The target was a sodium-independent anion transporter from the Terrabacteria group, possibly just one domain of it: MDEHLQKLPLEIRVYEITGPLFFGAADAIEHIVVKDFTKCLVLRMRSVPAIDSTAMNALQNLTKLYESKGITLVFSHVNEQPMKVMKKSGFVELVGEENFCSNISDALKHAEELISR

The starting binder was an antibody Fv: VH: EVQLQESGPSLVKPSQTLSLTCSVTGDSVTRNNWSWIRKFPGNKLEYMGYISYDGSTYYHPSLKSRISITRDTSKNQYYLQLNSVTTEDTATYYCASTVLNVWGAGTTVTVSS VL: DIVLTQSPATLSVTPGDSVSLSCRASQSVDDILHWYQQKSHESPRLLIKYVYMRESGIPSRFSGSGSGTDFTLSINSVETEDFGMYFCQQWSDDTDTFGGGTKLEIK

In silico complex, binder last:
Amino acid sequence: MDEHLQKLPLEIRVYEITGPLFFGAADAIEHIVVKDFTKCLVLRMRSVPAIDSTAMNALQNLTKLYESKGITLVFSHVNEQPMKVMKKSGFVELVGEENFCSNISDALKHAEELISR
Amino acid sequence: EVQLQESGPSLVKPSQTLSLTCSVTGDSVTRNNWSWIRKFPGNKLEYMGYISYDGSTYYHPSLKSRISITRDTSKNQYYLQLNSVTTEDTATYYCASTVLNVWGAGTTVTVSS
Amino acid sequence: DIVLTQSPATLSVTPGDSVSLSCRASQSVDDILHWYQQKSHESPRLLIKYVYMRESGIPSRFSGSGSGTDFTLSINSVETEDFGMYFCQQWSDDTDTFGGGTKLEIK
């Protein structure tokens, strides 16, 4: 999992997830590092074709942790299968539908609007 | 108010190392990403690289073999070092925070024998 | 490297005219494309981020549009303070490049 686009306001972190989010990949989600000044984390999922229940559990746990820290999760380019899993599990409702963006530029615009509040 | 000011030599000989300092006031060099950008004669801009809040760096691939960007957090400064300069490195050099949209006034460096 | 080609190189206009400046990328930049203005004897100033997101303090006569590889900066009713150089910039990947610039000058 790579941190991309580091020319953003320091309150915004961007991580790209590559490949299927199954059992072995859920650990990477749990080890994402944020700083005290982080207010928005953008997860870029354009290269994630599939997600299983273990990875969904990890994402739900991350969302709860970040909510307690005042960090908003934003998702960029969630493919069809992961989106169906996310909707079916209630994850989209948990995160907020406005935090799912079709592409990276829209996610970055949204993130910059969020931190200017 | 955040302000940036470049300092360093205005003339450098070919094959030498160009060294510039950016002094930052009104913000900590550890709180943002800080860039070097240059403008060539003929009004062409080149993004050279940055140093991030945690000290990690990005360098434009065309400069990667000869550029170094560092910082001194106690002086609230960051630096450009460009090795093995040629006359093609003659430019106005800016320090900037492109995130904050704050730029120094620029310093013109001529590379000439 | 991703090449940004700006056209025209020079645009001569009278205050009050409306203009469009073109920026064309050699490949998709994921709409991570910004516009800068640089007036004579000044440092560059960021006008627009992410194709169309106007920076704070930038007049509404400036607007951006486009997607993919074709982008436009529009200035509705040019004012005398708008003359200068305009650059597009992209940083969508591990590259960071500026366009060659368009000079907006008084006719």

The site had two main parts: a target loop from Leu5 to Leu10, and a helix carrying Ile104, Leu108, Lys109 and Glu112. The target's Arg44 and Arg46 formed a positive patch nearby. The heavy chain mostly met the loop, while the light chain reached loop, helix and arginines. Residues are numbered sequentially along each chain, not by an antibody convention.

All structures and binding effects here were computed by a model, not measured.

## Mutant 1

Heavy-chain Y53W was combined with light-chain Y50R and W91Y, and the modelled interface deteriorated sharply. Heavy-chain Tyr53 had touched target Leu10 and Phe37 and hydrogen-bonded to Arg13. Light-chain Tyr50 had lain against target Leu108, Lys109 and Glu112, and light-chain Trp91 against target Leu5, Lys7 and Leu8. The mutant could not be placed reliably, so its contacts were unknown.

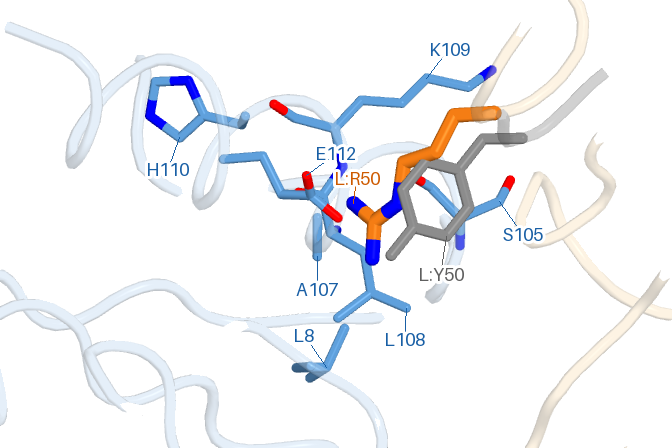
Light-chain Y50R on the earlier pose near target Leu108, Lys109 and Glu112, with the old side chain gray, the new one orange and target residues blue. Dashes in these pictures mark polar contacts in a single prediction; only those that persist from model to model count as bonds in the text.

## Mutant 2

With heavy-chain Y50S and light-chain Y50V and W91I, the modelled interface deteriorated badly, leaving no trustworthy pose. Heavy-chain Tyr50 had rested on target Gln6 and Lys7. All three mutations replaced broad rings with smaller side chains, which probably cost packing on both loop and helix.

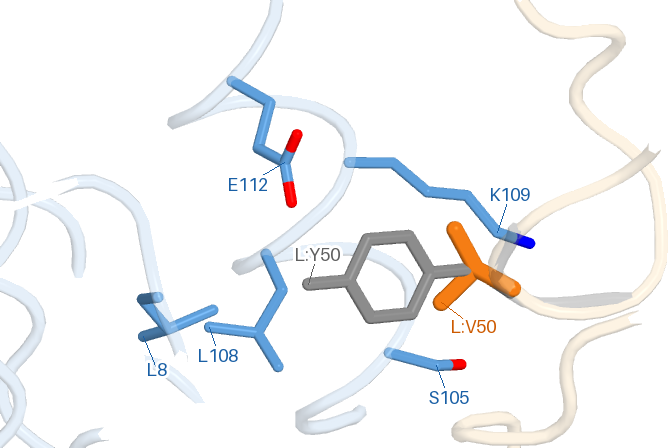
Light-chain Y50V on the earlier pose, beside target Leu108, Lys109 and Glu112.

## Mutant 3

Heavy-chain Y50T with light-chain Y50D and D96Y brought a large deterioration in the modelled interface. Light-chain Asp96 had formed a salt bridge with target Lys7, which tyrosine cannot do. The new light-chain Asp50 may also have repelled target Glu112, though no dependable structure emerged to show it.

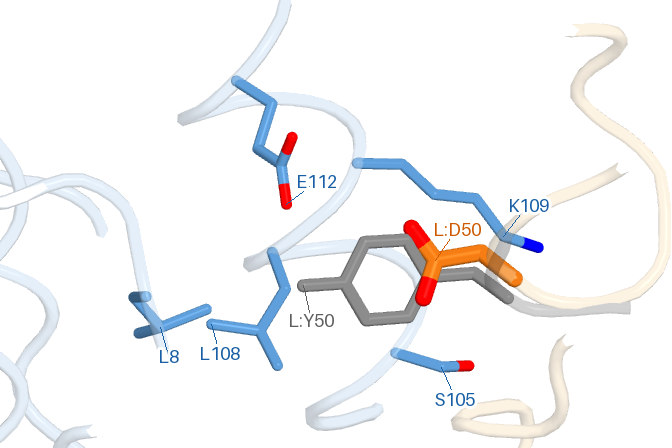
Light-chain Y50D on the earlier pose, near target Lys109 and Glu112.

## Mutant 4

Next came heavy-chain V99T with light-chain W91F and S92D. The modelled interface deteriorated steeply, and the binder's position became uncertain. Heavy-chain Val99 had sat against target Leu8 and Pro9, while light-chain Ser92 had only grazed target Leu5. A smaller ring at light-chain 91 may have covered the loop less well, but the three effects could not be separated.

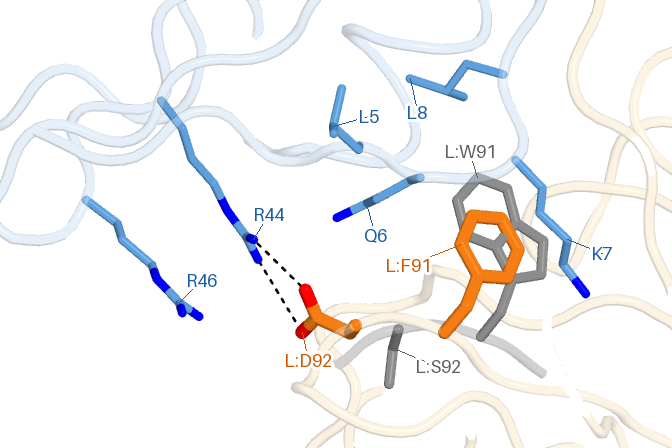
Light-chain W91F and S92D with target Leu5, Lys7, Leu8, Arg44 and Arg46.

## Mutant 5

Pairing heavy-chain R31L with light-chain W91Y made the modelled interface deteriorate severely, with no reliable pose. Heavy-chain Arg31 had scarcely reached target Leu10, so suspicion fell mainly on losing light-chain Trp91. Tyrosine is aromatic too, but offers less nonpolar surface to the loop's leucines than tryptophan does.

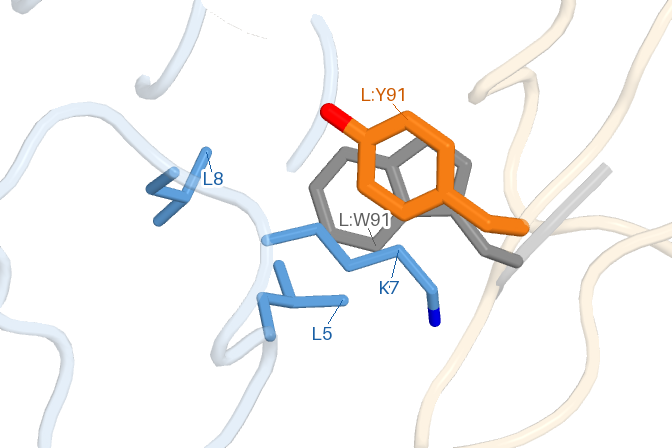
Light-chain W91Y among target Leu5, Lys7 and Leu8.

## Mutant 6

Light-chain D30E and D31N left the modelled interface essentially unchanged. Like the aspartate before it, light-chain Glu30 formed salt bridges with target Arg44 and Arg46 and touched Ile104, suggesting that either acid suited this patch. Light-chain 31 still only brushed target Ser105, and light-chain Tyr50 lost its backbone hydrogen bond to target Lys109. The starting design remained the running best.

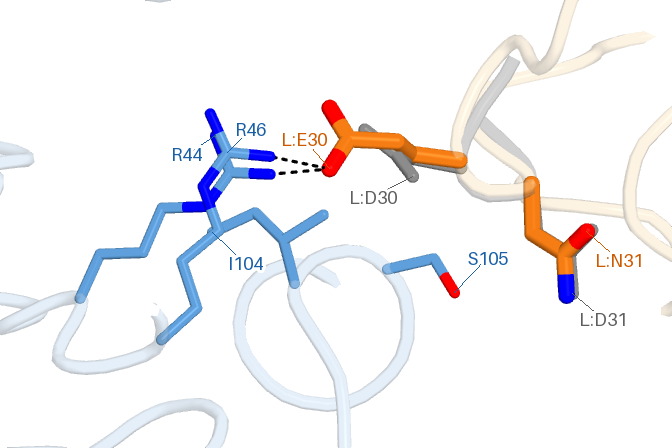
Light-chain D30E and D31N with target Arg44, Arg46, Ile104 and Ser105.

## Mutant 7

When heavy-chain V99Y joined light-chain D30E and Y50V, the modelled interface deteriorated greatly and no clear pose remained. Since D30E had just been tolerated, the likelier causes were extra bulk against target Leu8 and Pro9, loss of the ring on the helix, or both.

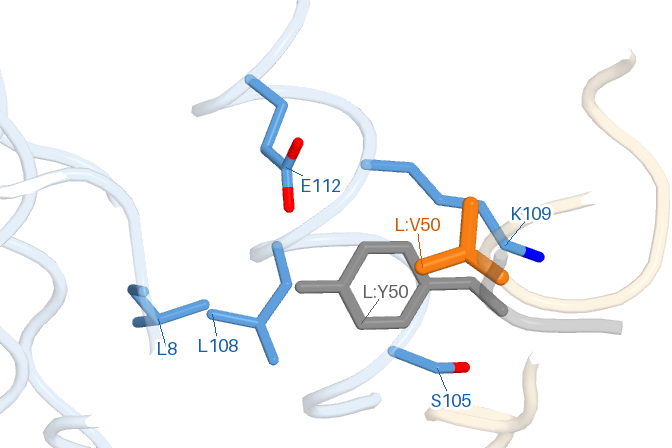
Light-chain Y50V on the earlier pose, with target Leu8, Leu108 and Glu112.

## Mutant 8

This mutant carried heavy-chain S56R with light-chain D31G and Y50F, and the modelled interface deteriorated. Heavy-chain 56, previously just skimming target Gln6, gained a salt bridge to Glu3, while light-chain 31 stayed peripheral. Light-chain Phe50 touched target Ser105 and Leu108 but lost tyrosine's contacts with Lys109 and Glu112. The missing hydroxyl, a natural partner for glutamate, plausibly cost more than the new bridge supplied.

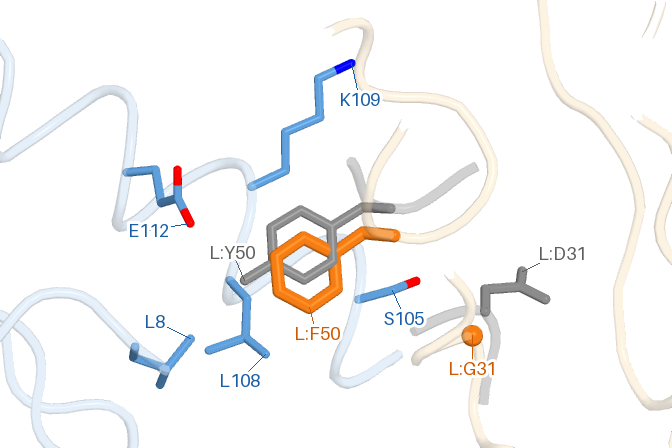
Light-chain Y50F and D31G near target Ser105, Leu108, Lys109 and Glu112.

## Mutant 9

Heavy-chain S52L was combined with light-chain V29D and D31N, and the modelled interface improved, making this the running best. Heavy-chain Leu52 lay against target Gln6, which serine had hardly reached. Where valine had made no steady contact, light-chain Asp29 engaged target Arg46 through a salt bridge and a backbone hydrogen bond.

Light-chain Asp30 gave up its own bridge to that arginine but gained hydrogen bonds with target Arg44 and Ile104. Light-chain Asn31 remained marginal, so the added packing and negative charge were the likelier contributors.

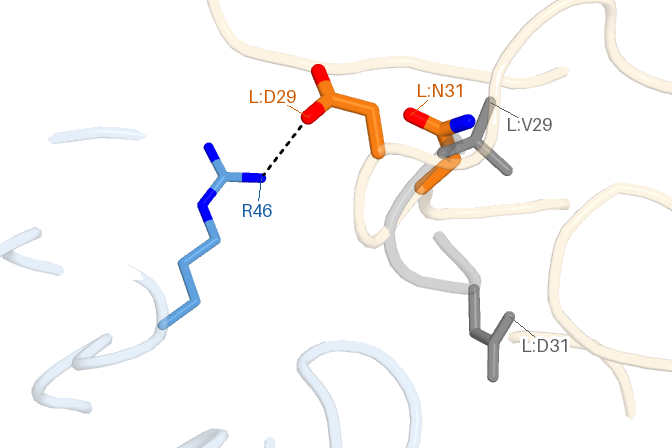
Light-chain V29D and D31N near target Arg46, with the old binder laid onto the new pose.

## Mutant 10

Light-chain D29G, D30W and S92R made the modelled interface deteriorate drastically relative to the new running best. The mutations removed both acids facing target Arg44 and Arg46 and added a positive charge. A charge mismatch was a reasonable explanation, although the pose was too uncertain to check.

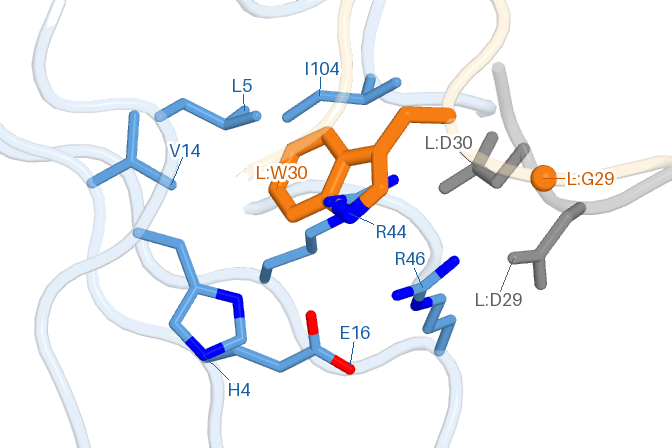
Light-chain D30W and D29G on the earlier pose, near target Arg44, Arg46 and Ile104.

## Mutant 11

With light-chain D30G, I32L and D96Q, the modelled interface deteriorated heavily and the binder had no settled position. The acids that had paired with target Arg44 and Lys7 were gone. That probably mattered more than reshaping light-chain Ile32, which had nestled against target Leu5 and Leu108.

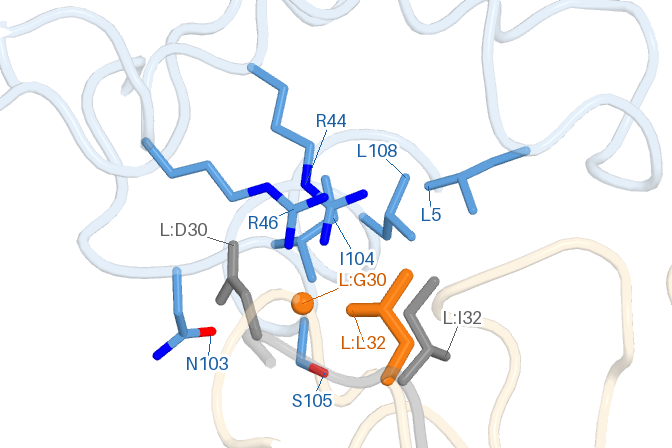
Light-chain D30G and I32L on the earlier pose, with target Leu5, Arg44, Ile104 and Leu108.

## Mutant 12

Heavy-chain V99W plus light-chain V51Y and S92L produced a major deterioration in the modelled interface. Light-chain Val51 and Ser92 had made only glancing contacts, whereas heavy-chain Val99 had fitted against target Leu8 and Pro9. Every replacement was larger, so crowding was possible, but there was no credible pose to confirm it.

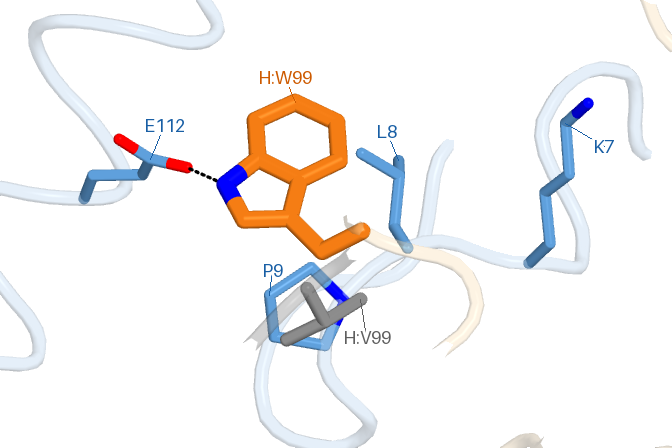
Heavy-chain V99W with target Lys7, Leu8, Pro9 and Glu112.

## Mutant 13

After heavy-chain N33R and Y50L and light-chain W91F, the modelled interface deteriorated sharply. Heavy-chain Asn33 had hydrogen-bonded to the target backbone at Gln6, Lys7 and Leu8, and both aromatic residues had touched Lys7. A long, positive arginine seemed a poor substitute for a compact amide beside that lysine, though the new contacts could not be established.

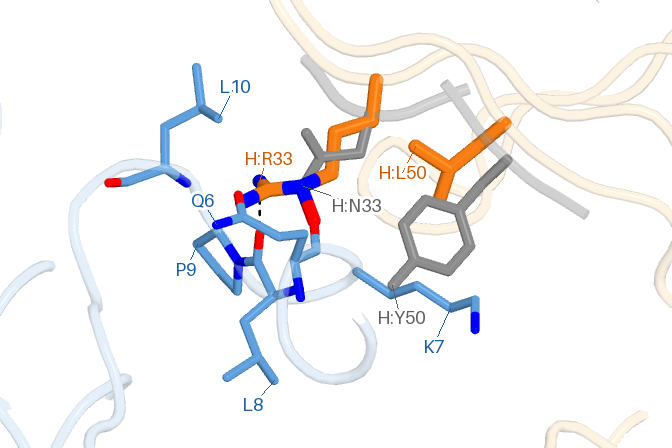
Heavy-chain N33R and Y50L along the target loop from Gln6 to Leu10.

## Mutant 14

Pairing heavy-chain V99T with light-chain Y52D improved the modelled interface, and both were carried forward. Heavy-chain Thr99, similar in shape to valine, kept the contacts with target Leu8 and Pro9, while its neighbor Thr98 gained a hydrogen bond to the target backbone at Gln6. Light-chain Asp52 formed a salt bridge with target Lys109, where tyrosine had merely brushed Asp106.

Target Arg46 also switched from light-chain Asp29 back to Asp30. Either mutation could have driven the gain, which suggested that V99T had not been the main problem in mutant 4.

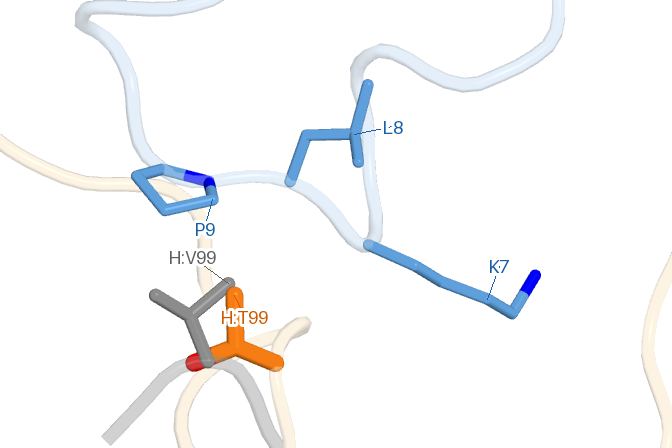
Heavy-chain V99T beside target Lys7, Leu8 and Pro9.

## Mutant 15

Heavy-chain T98S came with two light-chain reversions, N31D and D52Y. The modelled interface improved, and this became the running best. Heavy-chain Ser98 rested against target Lys7 and hydrogen-bonded to its backbone, replacing threonine's bond to Gln6. Heavy-chain Asn33 regained bonds to the target backbone at Gln6 and Leu8, and light-chain Asp29 took over target Arg46 from Asp30.

Light-chain Asp31 and Tyr52 made little contact, and the bridge to target Lys109 disappeared. The smaller serine may have let the loop settle more favorably, but it was not tested alone.

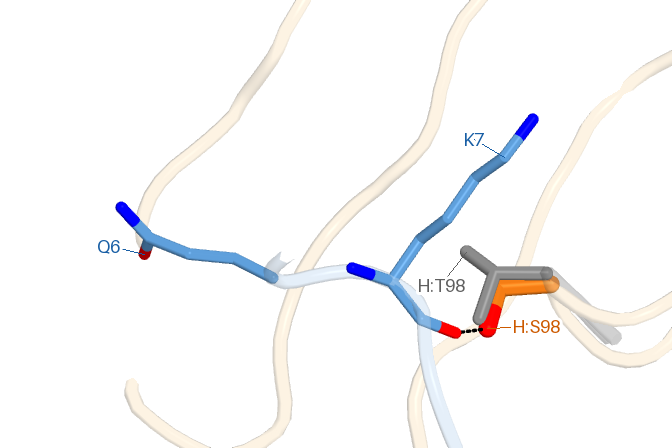
Heavy-chain T98S beside target Gln6 and Lys7.

## Mutant 16

With heavy-chain N33D and Y53M and light-chain S92D, the modelled interface deteriorated severely. Heavy-chain Asp33 touched target Lys7 but lost asparagine's bonds to the loop backbone, consistent with its side chain lacking a hydrogen-bond donor. Heavy-chain Met53 kept target Leu10 but lost Phe37 and Arg13.

Light-chain Asp92 bridged to target Arg44 and Arg46, yet light-chain Asp29 and Asp30 lost their bridges, so the arginines largely traded partners. New hydrogen bonds from heavy-chain Tyr47 and Thr99 to the loop apparently did not compensate.

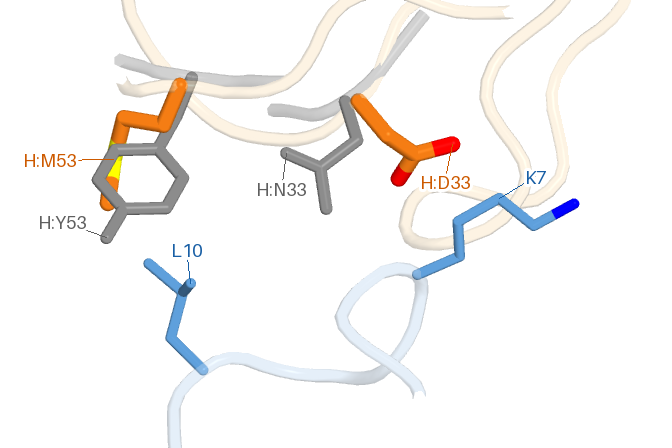
Heavy-chain Y53M and N33D near target Lys7 and Leu10, with the old binder laid onto the new pose.

## Mutant 17

Heavy-chain R31L with light-chain Y50L and S92V led to a large deterioration in the modelled interface, without a dependable pose. Only light-chain Tyr50 had been closely engaged, spanning target Leu8, Ser105, Leu108, Lys109 and Glu112. Losing its ring and its hydrogen bond to that glutamate was the most plausible cause.

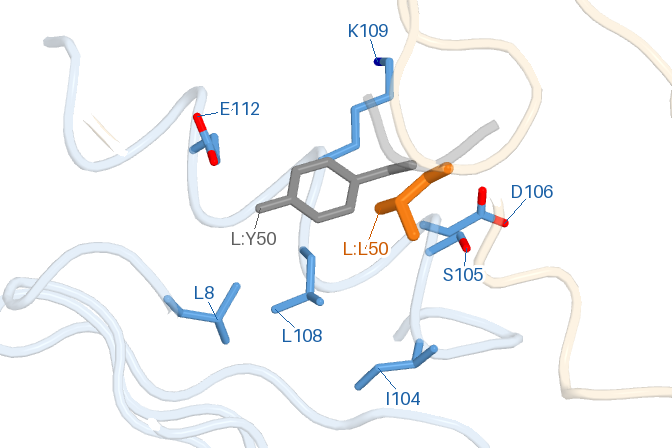
Light-chain Y50L on the earlier pose, near target Leu8, Leu108, Lys109 and Glu112.

## What this target wants

The best design overall was mutant 15, whose modelled interface was greatly improved over the start. It retained heavy-chain S52L, T98S and V99T and light-chain V29D.

Its sequence was: VH: EVQLQESGPSLVKPSQTLSLTCSVTGDSVTRNNWSWIRKFPGNKLEYMGYILYDGSTYYHPSLKSRISITRDTSKNQYYLQLNSVTTEDTATYYCASSTLNVWGAGTTVTVSS VL: DIVLTQSPATLSVTPGDSVSLSCRASQSDDDILHWYQQKSHESPRLLIKYVYMRESGIPSRFSGSGSGTDFTLSINSVETEDFGMYFCQQWSDDTDTFGGGTKLEIK

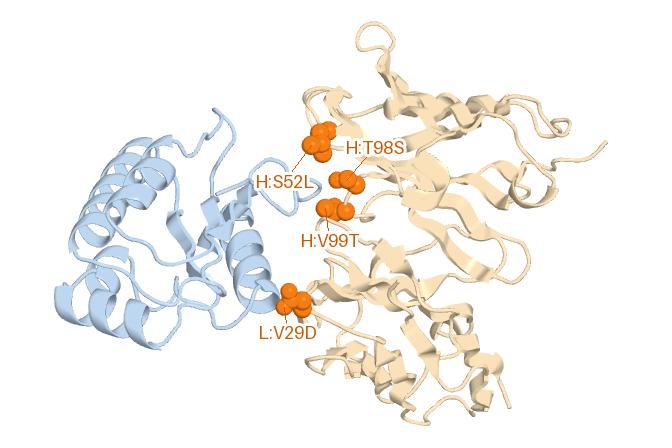
The final complex, with the target pale blue, the binder pale orange and side chains that differ from the start as orange spheres.

Along the target loop, the predictions favored compact polar residues surrounded by larger packing groups. Heavy-chain Asn33 and Ser98 hydrogen-bonded to the target backbone, while heavy-chain Leu52 covered target Gln6 and heavy-chain Thr99 met target Leu8 and Pro9. Target Lys7 was flanked by heavy-chain Tyr47 and Tyr50 and light-chain Trp91, with light-chain Asp96 matching its charge. Heavy-chain Tyr53 extended the contact to target Leu10, Arg13 and Phe37.

On the helix, they favored tyrosine at light-chain 50, offering a ring for packing and a hydroxyl for target Glu112, supported by light-chain Ile32, Lys49 and Met53. Opposite target Arg44 and Arg46, they favored acids at light-chain 29 and 30.

The predictions argued against replacing the central aromatics, removing those acids, charging heavy-chain 33 or putting a bulky ring at heavy-chain 99, although each was tested only alongside other mutations. An extra salt bridge was no guarantee of better predicted binding, particularly when existing packing and hydrogen bonds were lost in the same mutant.